# Side-chain swaps in an antibody Fv against a plant ACT-like domain protein

The target was a plant bHLH transcription factor ACT-like domain-containing protein from Mesangiospermae.

Target sequence: MQVSVSSVELEKKRGFRINVSMEKSQPELLTSVLEAFEELGLDVLDADVSCADDTAFRLEALGSSQSEAAERSVDEQMVRHAVLQAIKKCMDGSSI

Starting heavy chain (HC) and light chain (LC), each numbered sequentially: VH: EVKLVESEGGLVQPGSSMKFSCTASGFIFITQQMAWVRQVPGKGLEWVANIGMVRGKADYLDSLKSRFIISRDNAKNILYLQMSSLKSEDTATYYCARYTGRYGFDYWGQGTTLTVSS VL: DIVMTQSQKFMSTSVGDRVSVTCKASQNIGDDLAWYQQKPGQSPKALIYSASNRHSGVPDRFTGSGSGTDFTLTINNVQSEDLAYFCQQSYSYPLTFGGGTKLEIK

Modelled complex:
């Protein structure tokens, strides 16, 4: 499992490059990660997703803050933490 | 190629309800905000509603909030607009659009016309 | 609500001319402004985002400029199908459009 988040500048605005890589996809994994983005107030400007069947899950997303308030209060670590928590919640739910 | 195709329009009487659908293709639908924008004949463009990614928050023009519901079916890649208690001032061409805050409404459907007339 | 004003509702011009379409926001919106083109019988088409960036496939004869409250779309080499232009702010809800500027081609 790998999750990386880096800050990028998107024409004078701060954005995030988000990469998630897992050896095995889970049901609702994509949904859970995207809900985490929305709770942080991020739009997805571009995305590449591979999550078919029980094969590897890969998400490469370019995110941008929806508002000035989100831009001021959200950084790389918060995004990474939210993504990791979403993945953990999804995996814990399936292991019961 | 991004494609947005609205359902057929119609002529209805005041007080009626109507539901438009918009079939999306050429992009990962669940990752994108979607919107409805309308154009009243002889007037400009008016934003109706946005819906966030996945099951996201809807935002509405305040005057429409009590009568219009935006929703999405991510399994079928369909955006919906449910309109109730229709009035003559709702007569317009309705556009399905993809919305990304920094890019605005970057792709639009061909439009579908609602006529509300007694 | 942020009011977007396009004071020039109609502009007379000729093929090959250079025209400037203006848009004024009722408050500072930074560069959160888009421009759209609409041809007769067609849906709007995205031209410019973030005040000055052309969308993919948009000819370089379209140039966006400005920030804050005053914005301009400059159209070089006007063509017979260049008909209506709308600005739109994405700074805050409700999202709002300018009233539009229609070119009348001689």
């Amino acid at each position: 499992m790998q999750v990386s988040v880096s800050s990028v500048e998107l024409e004078k605005k701060r954005g995030f490059r988000i990469n998630v890589s897992m050896e095995k996809s889970q049901p609702e994994l994509l949904t859970s990660v995207l809900e985490a983005f929305e709770e942080l107030g991020l739009d997805v400007l571009d995305a590449d997703v591979s999550c078919a069947d029980d094969t590897a899950f890969r998400l490469e997303a370019l995110g941008s803050s929806q508002s000035e308030a989100a831009e001021r209060s959200v950084d790389e670590q918060m995004v990474r933490h939210a993504v990791l928590q979403a993945i953990k919640k999804c995996m814990d739910g399936s292991s019961i | 190629e991004v494609k947005l195709v609205e359902s057929e329009g119609g002529l209805v009487q005041p007080g009626s309800s109507m539901k438009f659908s918009c079939t999306a293709s050429g992009f990962i639908f669940i990752t994108q905000q979607m919107a409805w924008v309308r154009q009243v004949p002889g007037k400009g463009l008016e934003w109706v509603a946005n819906i966030g990614m996945v099951r996201g928050k809807a935002d509405y023009l305040d005057s429409l909030k009590s009568r219009f519901i935006i929703s999405r079916d991510n399994a079928k890649n369909i955006l919906y607009l449910q309109m109730s208690s229709l009035k003559s001032e709702d007569t317009a061409t309705y556009y399905c659009a993809r919305y990304t805050g920094r890019y605005g409404f970057d792709y639009w459907g061909q439009g579908t016309t609602l006529t509300v007339s007694s | 609500d942020i009011v977007m004003t396009q004071s020039q509702k109609f502009m007379s011009t000729s093929v090959g001319d250079r025209v400037s379409v203006t848009c004024k926001a009722s408050q500072n919106i930074g560069d959160d402004l888009a421009w759209y083109q609409q041809k007769p019988g067609q849906s709007p088409k995205a031209l410019i985002y973030s005040a000055s960036n052309r969308h993919s496939g948009v000819p370089d004869r379209f140039t966006g400029s400005g920030s804050g409250t005053d914005f301009t779309l400059t159209i070089n080499n006007v063509q017979s199908e260049d008909l209506a232009y709308f600005c739109q702010q994405s700074y805050s809800y409700p999202l709002t459009f300018g009233g539009g500027t229609k070119l009348e081609i001689k």

All structures and binding effects described here were predicted by computation, and none was measured in a laboratory.

1. The swap HC I28W, in CDR-H1, was predicted to make the antibody bind worse than its parent, the starting design. Isoleucine rested against target V49, and tryptophan did the same. The larger ring found no further partner, which suggested that extra bulk had little to offer here. The swap was dropped.

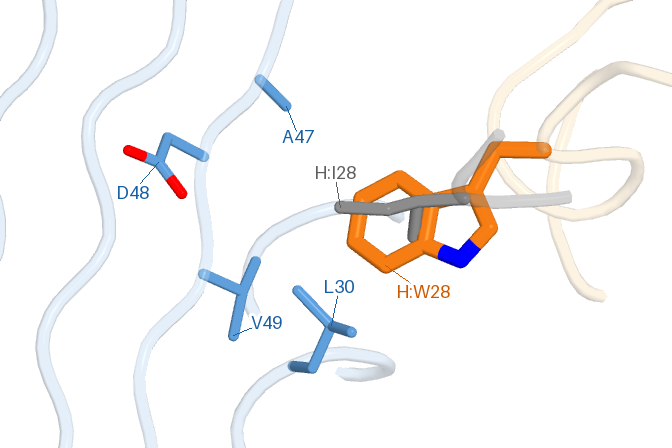
HC I28W, with the old side chain in gray, the new one in orange and target L30, A47, D48 and V49 in blue. Only one of the repeated predictions is pictured each time, with dashes for its possible hydrogen bonds; some don't hold up in repeat predictions, and the text doesn't count them.

2. In terms of predicted binding, HC I30L, Q32L and M53E together left the antibody far inferior to the parent. In CDR-H1, HC I30 had touched target L34, and HC Q32 had hydrogen-bonded to the target V44 backbone. In CDR-H2, HC M53 had lain against target L34, D43 and V44, with a backbone hydrogen bond to target E38. The variant could not be placed reliably and was discarded. Glutamate near two target acids may have been repelled, but no swap could be singled out.

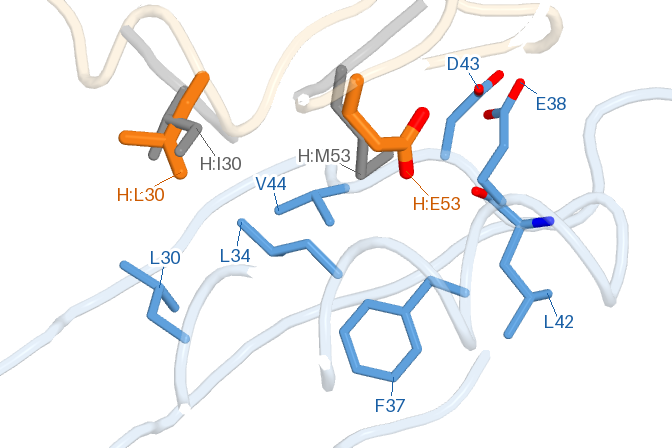
HC M53E and I30L with target L30, L34, F37, E38, L42, D43 and V44.

3. For the antibody carrying HC M53A and K57I, both in CDR-H2, computed association was strongly disfavored relative to the parent. Again the model gave no dependable complex. Alanine would have removed most of the methionine's packing surface, while isoleucine removed a positive charge that had grazed target E38. Either loss could have mattered, and neither swap was kept.

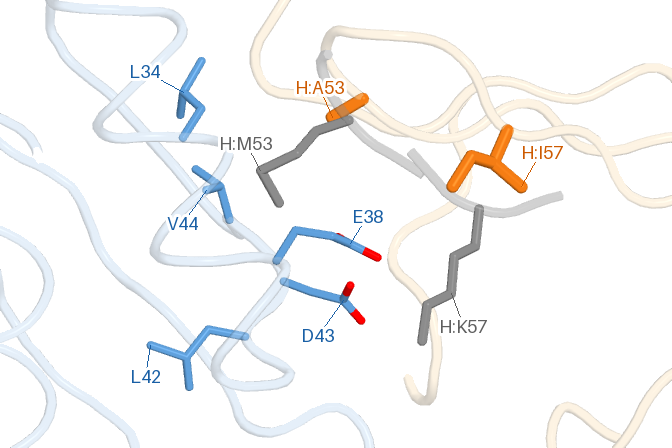
HC M53A and K57I with target L34, E38, L42, D43 and V44.

4. The LC Y91V variant was predicted to bind about as well as the parent. This CDR-L3 tyrosine had only brushed target E68, and valine made no lasting contact. Meanwhile, HC R102 left target L10 and L45 for target Q66 and S67, coming near the like-charged target K13. The rearrangement brought no net benefit, and the parent stayed.

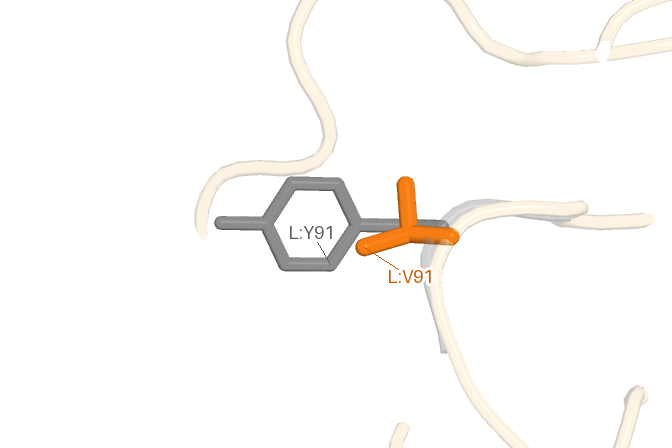
LC Y91V, with the old binder laid onto the new pose and no target residue near enough to draw.

5. On its own, HC M53K made the antibody bind far worse in the prediction. Lysine formed a salt bridge with target E38, hydrogen-bonded to the target L42 backbone and lay against target F37 and V44. However, methionine's contacts with target L34 and D43 disappeared, as did the backbone hydrogen bond from HC G101 to target D43. A charge may have been costly to bury in this partly hydrophobic patch, even with a salt bridge. Methionine was retained.

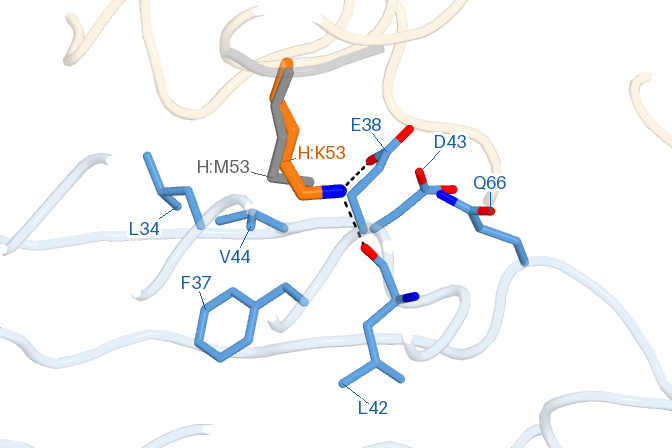
HC M53K with target L34, F37, E38, L42, D43, V44 and Q66.

6. In modelled binding, HC T31A and R55N left the antibody on par with the parent. In CDR-H1, alanine kept threonine's contact with target L34 but lost target V44 and A47. In CDR-H2, asparagine gave up arginine's salt bridge to target E35. HC R102 also moved from target L10 and L45 to pair with target E71, near target K13. The lost contacts were apparently minor or compensated, and the parent was unchanged.

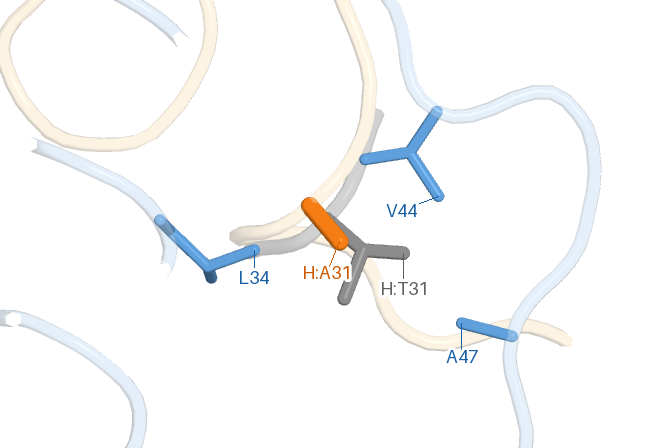
HC T31A with target L34, V44 and A47.

7. With HC G56S, HC G101D and LC Y49N, predicted association was favored over that of the parent. In CDR-H3, HC D101 kept the backbone hydrogen bond to target D43. Despite lying near that like charge, it also packed against target Q66 and hydrogen-bonded to the target S67 backbone. HC S56 made no stable contact, and the LC framework swap gave up tyrosine's hold on target E11. Elsewhere, HC V54 and R55 gained backbone hydrogen bonds to target E38, while HC M53 lost target L34. Reaching the target's Q66 and S67 loop plausibly helped, although no swap was isolated. All three were carried forward.

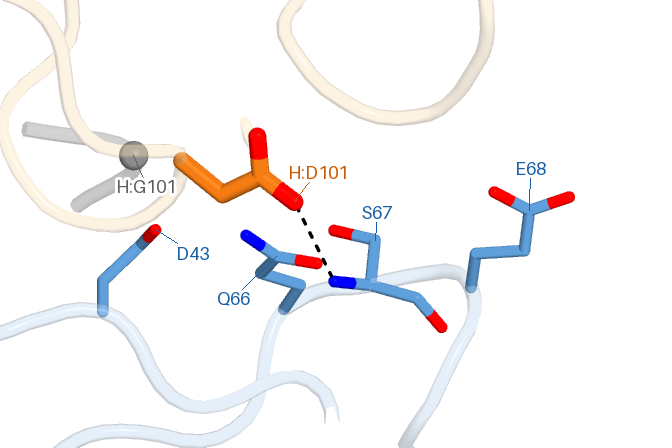
HC G101D with target D43, Q66, S67 and E68.

8. The variant with HC T31M, HC R55H and LC D31Q was expected to bind worse than the new parent. Methionine added target L30 and V49 to threonine's hydrophobic contacts. Histidine, however, only skimmed target E35, whereas arginine had formed salt bridges with target E35 and E39. The backbone bonds from HC 54 and 55 to target E38 also went, while LC 31, in CDR-L1, stayed marginal. The polar losses may have outweighed the added packing, and the set was dropped.

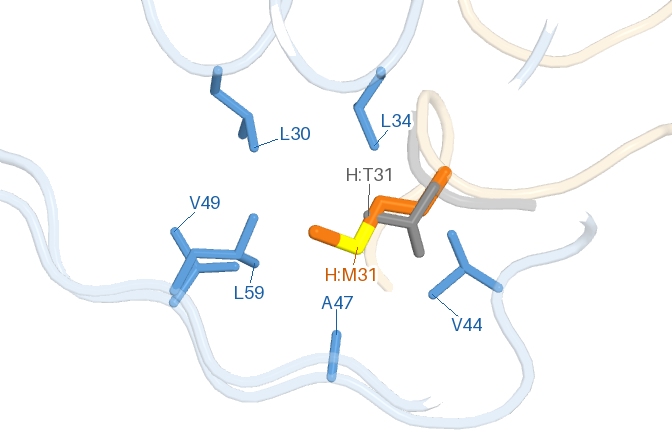
HC T31M with target L30, L34, V44, A47, V49 and L59.

9. For computed binding, the CDR-H3 swaps HC T100V and R102K made the antibody far inferior to the parent. Threonine had nestled against target D43 and L45. Arginine had stretched along target L10, E11 and L45, hydrogen-bonding to the backbone of the first. Although both swaps were conservative in shape or charge, no reliable binding geometry emerged, so contacts could not explain the result. The pair was rejected.

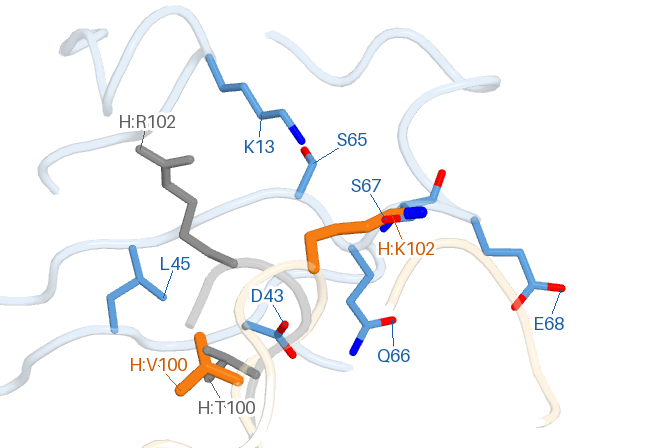
HC R102K and T100V, with the variant laid onto the earlier design's pose, beside target K13, D43, L45, S65, Q66, S67 and E68.

10. For the antibody carrying HC Q33R, modelled association was favored over that of the parent. This CDR-H1 glutamine had hydrogen-bonded to target D43. Arginine turned that link into a salt bridge and also reached target Q66. Because the swap came alone, the gain belonged to it, probably through a long, positive side chain meeting an acid. HC R33 was carried forward.

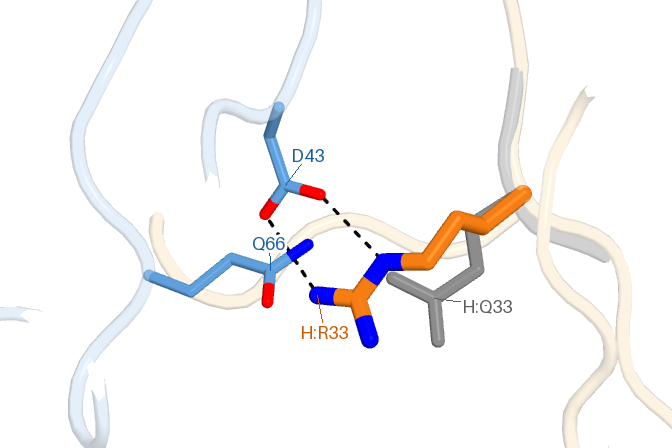
HC Q33R with target D43 and Q66.

11. The HC R33D variant was predicted to bind far worse than the parent. It removed the arginine that had engaged target D43 and Q66, and its position on the target became uncertain. Repulsion from target D43 was the likely cause, consistent with the order at HC 33: positive arginine first, neutral glutamine next and negative aspartate last. Arginine stayed.

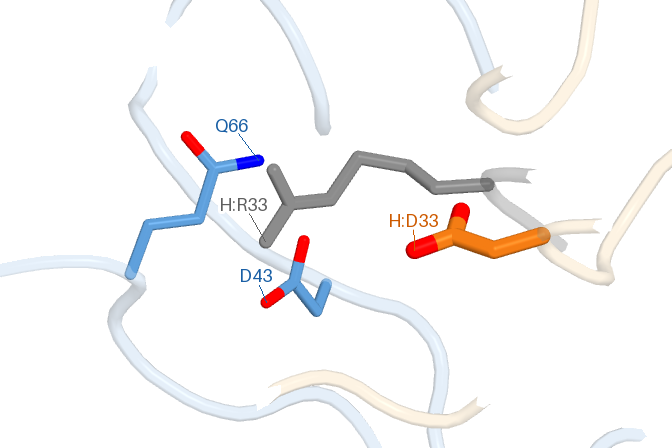
HC R33D with target D43 and Q66.

12. Together, HC M53V, HC D101S and LC Y93W made little difference to predicted binding. Valine kept the backbone bond and packing with target E38 but lost target V44. Serine preserved the backbone bond to target D43 and hydrogen-bonded to the backbone of target Q66 instead of S67. In CDR-L3, tryptophan lost tyrosine's faint contact with target E68. In this combination, a smaller hydrophobic residue at HC 53 and a neutral one at HC 101 seemed tolerable, but the parent remained.

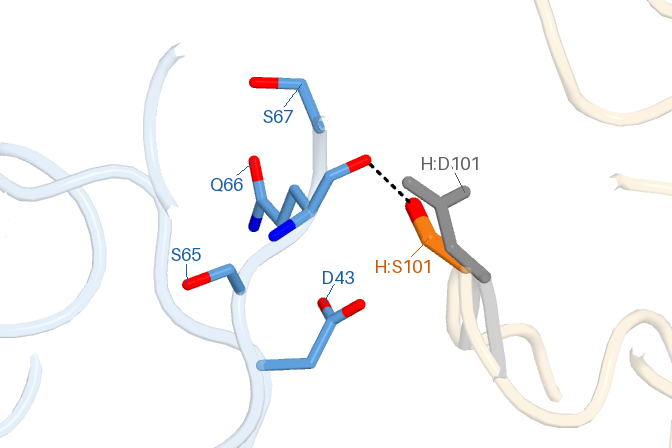
HC D101S with target D43, S65, Q66 and S67.

13. In terms of expected binding, HC T31M, R55H and Y103L made the antibody inferior to the parent. Methionine gained target V49 but lost V44, and histidine again forfeited the salt bridges to target E35 and E39. In CDR-H3, leucine still touched target L45, as tyrosine had. Hydrogen bonds from HC Q32 to target V44 and from HC V54 to target E38 also vanished. The resemblance to trial 8 cast suspicion on the shared swaps without separating them, and nothing was kept.

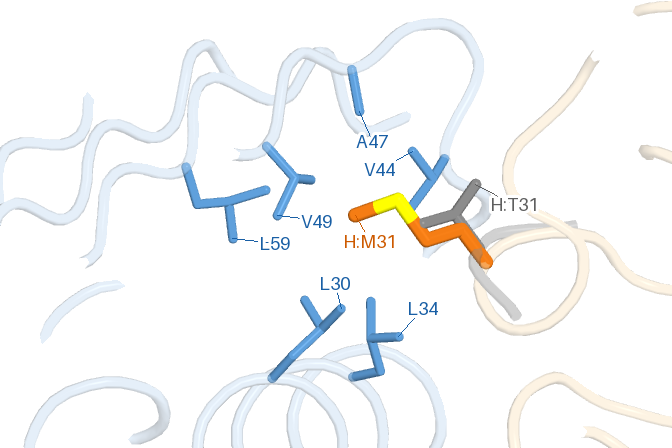
HC T31M with target L30, L34, V44, A47, V49 and L59.

14. With HC T100Y, HC Y103P and LC D31W, computed association was disfavored relative to the parent. HC Y100 hardly reached target L45, and HC P103 lost it altogether. LC W31 replaced a salt bridge to target K12 with simple packing. HC D101 found target K13 and L45 but surrendered its backbone bond to target D43. A bulky ring and a proline may have distorted CDR-H3, although the lost LC charge could also have contributed. The set was discarded.

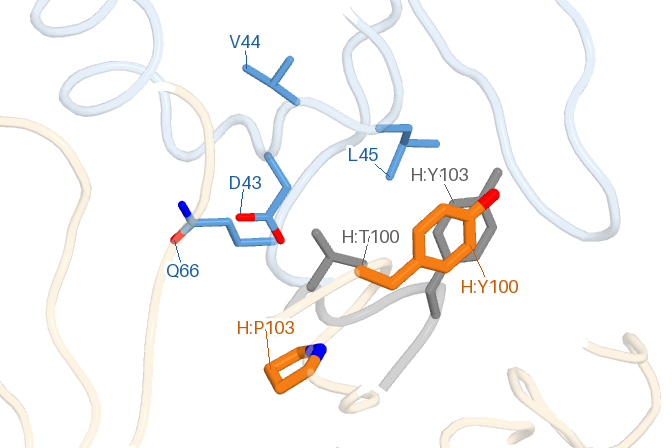
HC T100Y and Y103P with target D43, V44, L45 and Q66.

15. The variant with HC D101R and R102K was predicted to bind better than the parent. HC R101 kept aspartate's hydrogen bonds to target D43 and S67 and added salt bridges to target E68 and E71, despite approaching target K13. HC K102 reproduced arginine's contacts with target L10, E11 and L45, while HC V54 and R55 lost their backbone bonds to target E38. The contacts pointed to better charge matching at HC 101, though the swaps were not separated. Both were carried forward.

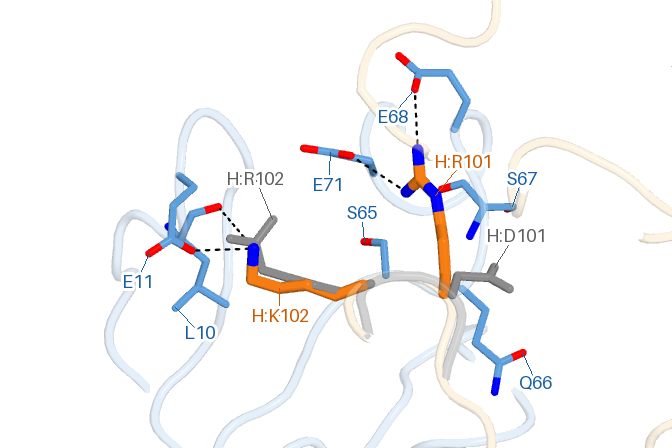
HC D101R and R102K with target L10, E11, S65, Q66, S67, E68 and E71.

16. HC R55G, K102Y and Y103F left modelled binding essentially unchanged. In this parent, HC R55 only grazed target T31 and E35, so glycine had little contact to lose. HC Y102 lacked lysine's salt bridge and hydrogen bond but still lay against target L10, E11 and L45, and HC F103 also held target L45. Packing may have been enough at these CDR-H3 positions. The parent was retained.

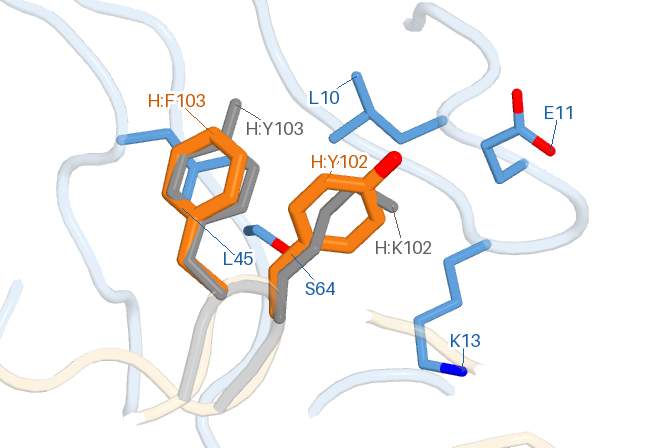
HC K102Y and Y103F with target L10, E11, K13, L45 and S64.

17. In predicted binding, LC N53G, in CDR-L2, put the antibody on par with the parent. Asparagine had hydrogen-bonded to target E11, which glycine scarcely reached. HC R101 exchanged its salt bridge to target E68 for a bond to the target S65 backbone, and LC D32 no longer sat near the like-charged target E68. The asparagine appeared dispensable, but the swap brought no gain and was not adopted.

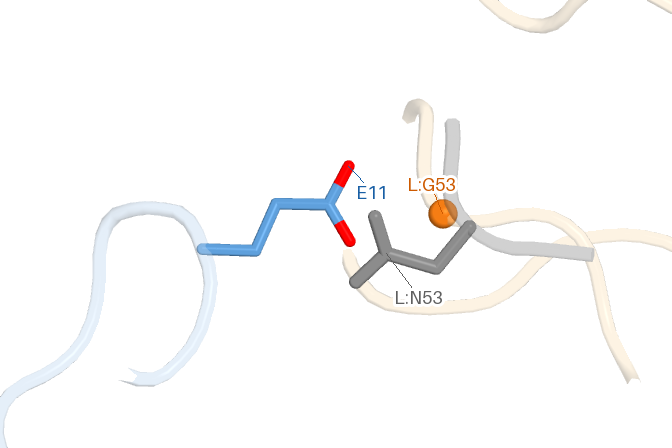
LC N53G with target E11.

18. For the antibody carrying HC G52H, in CDR-H2, expected association was level with that of the parent. Glycine had made only glancing contact with target E38, whereas histidine packed against it and formed a hydrogen bond. HC R101 also gained a bond to the target S65 backbone. The contacts did not explain why these additions brought no benefit, and the parent stayed.

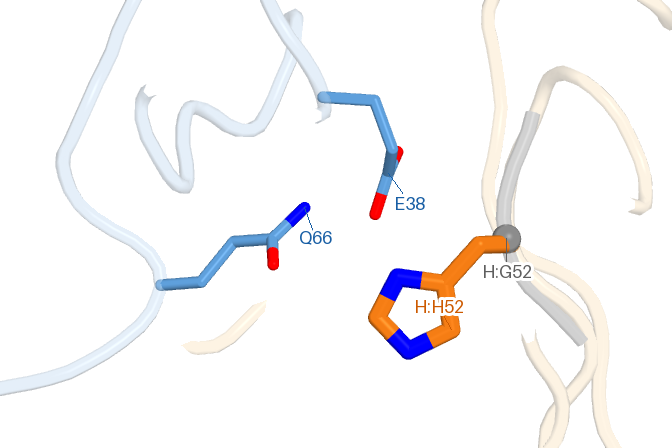
HC G52H with target E38 and Q66.

The best design came from trial 15 and was predicted to bind far better than the start, with a confidently modelled interface. Relative to the starting sequence, it carried HC Q33R, G56S, G101R and R102K, plus LC Y49N.

Final sequences: VH: EVKLVESEGGLVQPGSSMKFSCTASGFIFITQRMAWVRQVPGKGLEWVANIGMVRSKADYLDSLKSRFIISRDNAKNILYLQMSSLKSEDTATYYCARYTRKYGFDYWGQGTTLTVSS VL: DIVMTQSQKFMSTSVGDRVSVTCKASQNIGDDLAWYQQKPGQSPKALINSASNRHSGVPDRFTGSGSGTDFTLTINNVQSEDLAYFCQQSYSYPLTFGGGTKLEIK

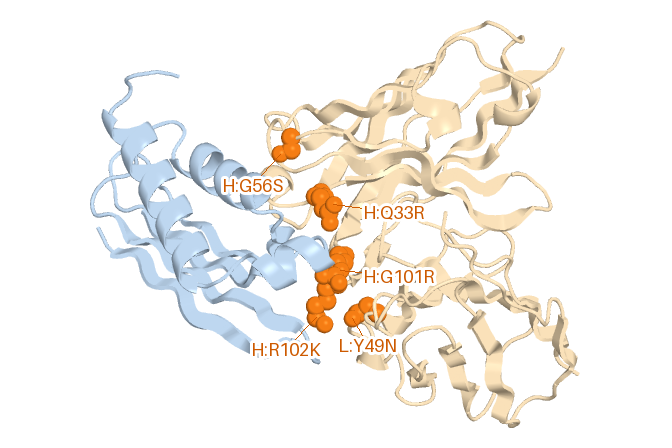
The whole final complex, with the target in pale blue, the binder in pale orange and the side chains that differ from the start as orange spheres.

Overall, the predictions favored positive charge placed at particular target acids. The clearest case was arginine at HC 33, facing target D43. Arginine at HC 101, introduced alongside HC K102, reached target E68 and E71 while keeping the backbone bond to target D43. Around these, HC I28, I30, T31, M53 and V54 covered the hydrophobic surface of target L34, F37, V44, A47 and V49, and HC Q32 bonded to the target backbone. HC T100, K102 and Y103 gathered around target L45. Within combined swaps, the models tolerated valine at HC 53, tyrosine at HC 102 and phenylalanine at HC 103, and the lone LC swaps changed little.

The predictions disfavored aspartate at HC 33, lysine at HC 53 and tryptophan at HC 28. Less certainly, because the swaps came in groups, they argued against glutamate or alanine at HC 53, replacing HC T100, and pairing HC T31M with R55H. They favored a binder that offered long, basic side chains to target D43, E68 and E71 while keeping uncharged side chains of moderate size against the hydrophobic patch.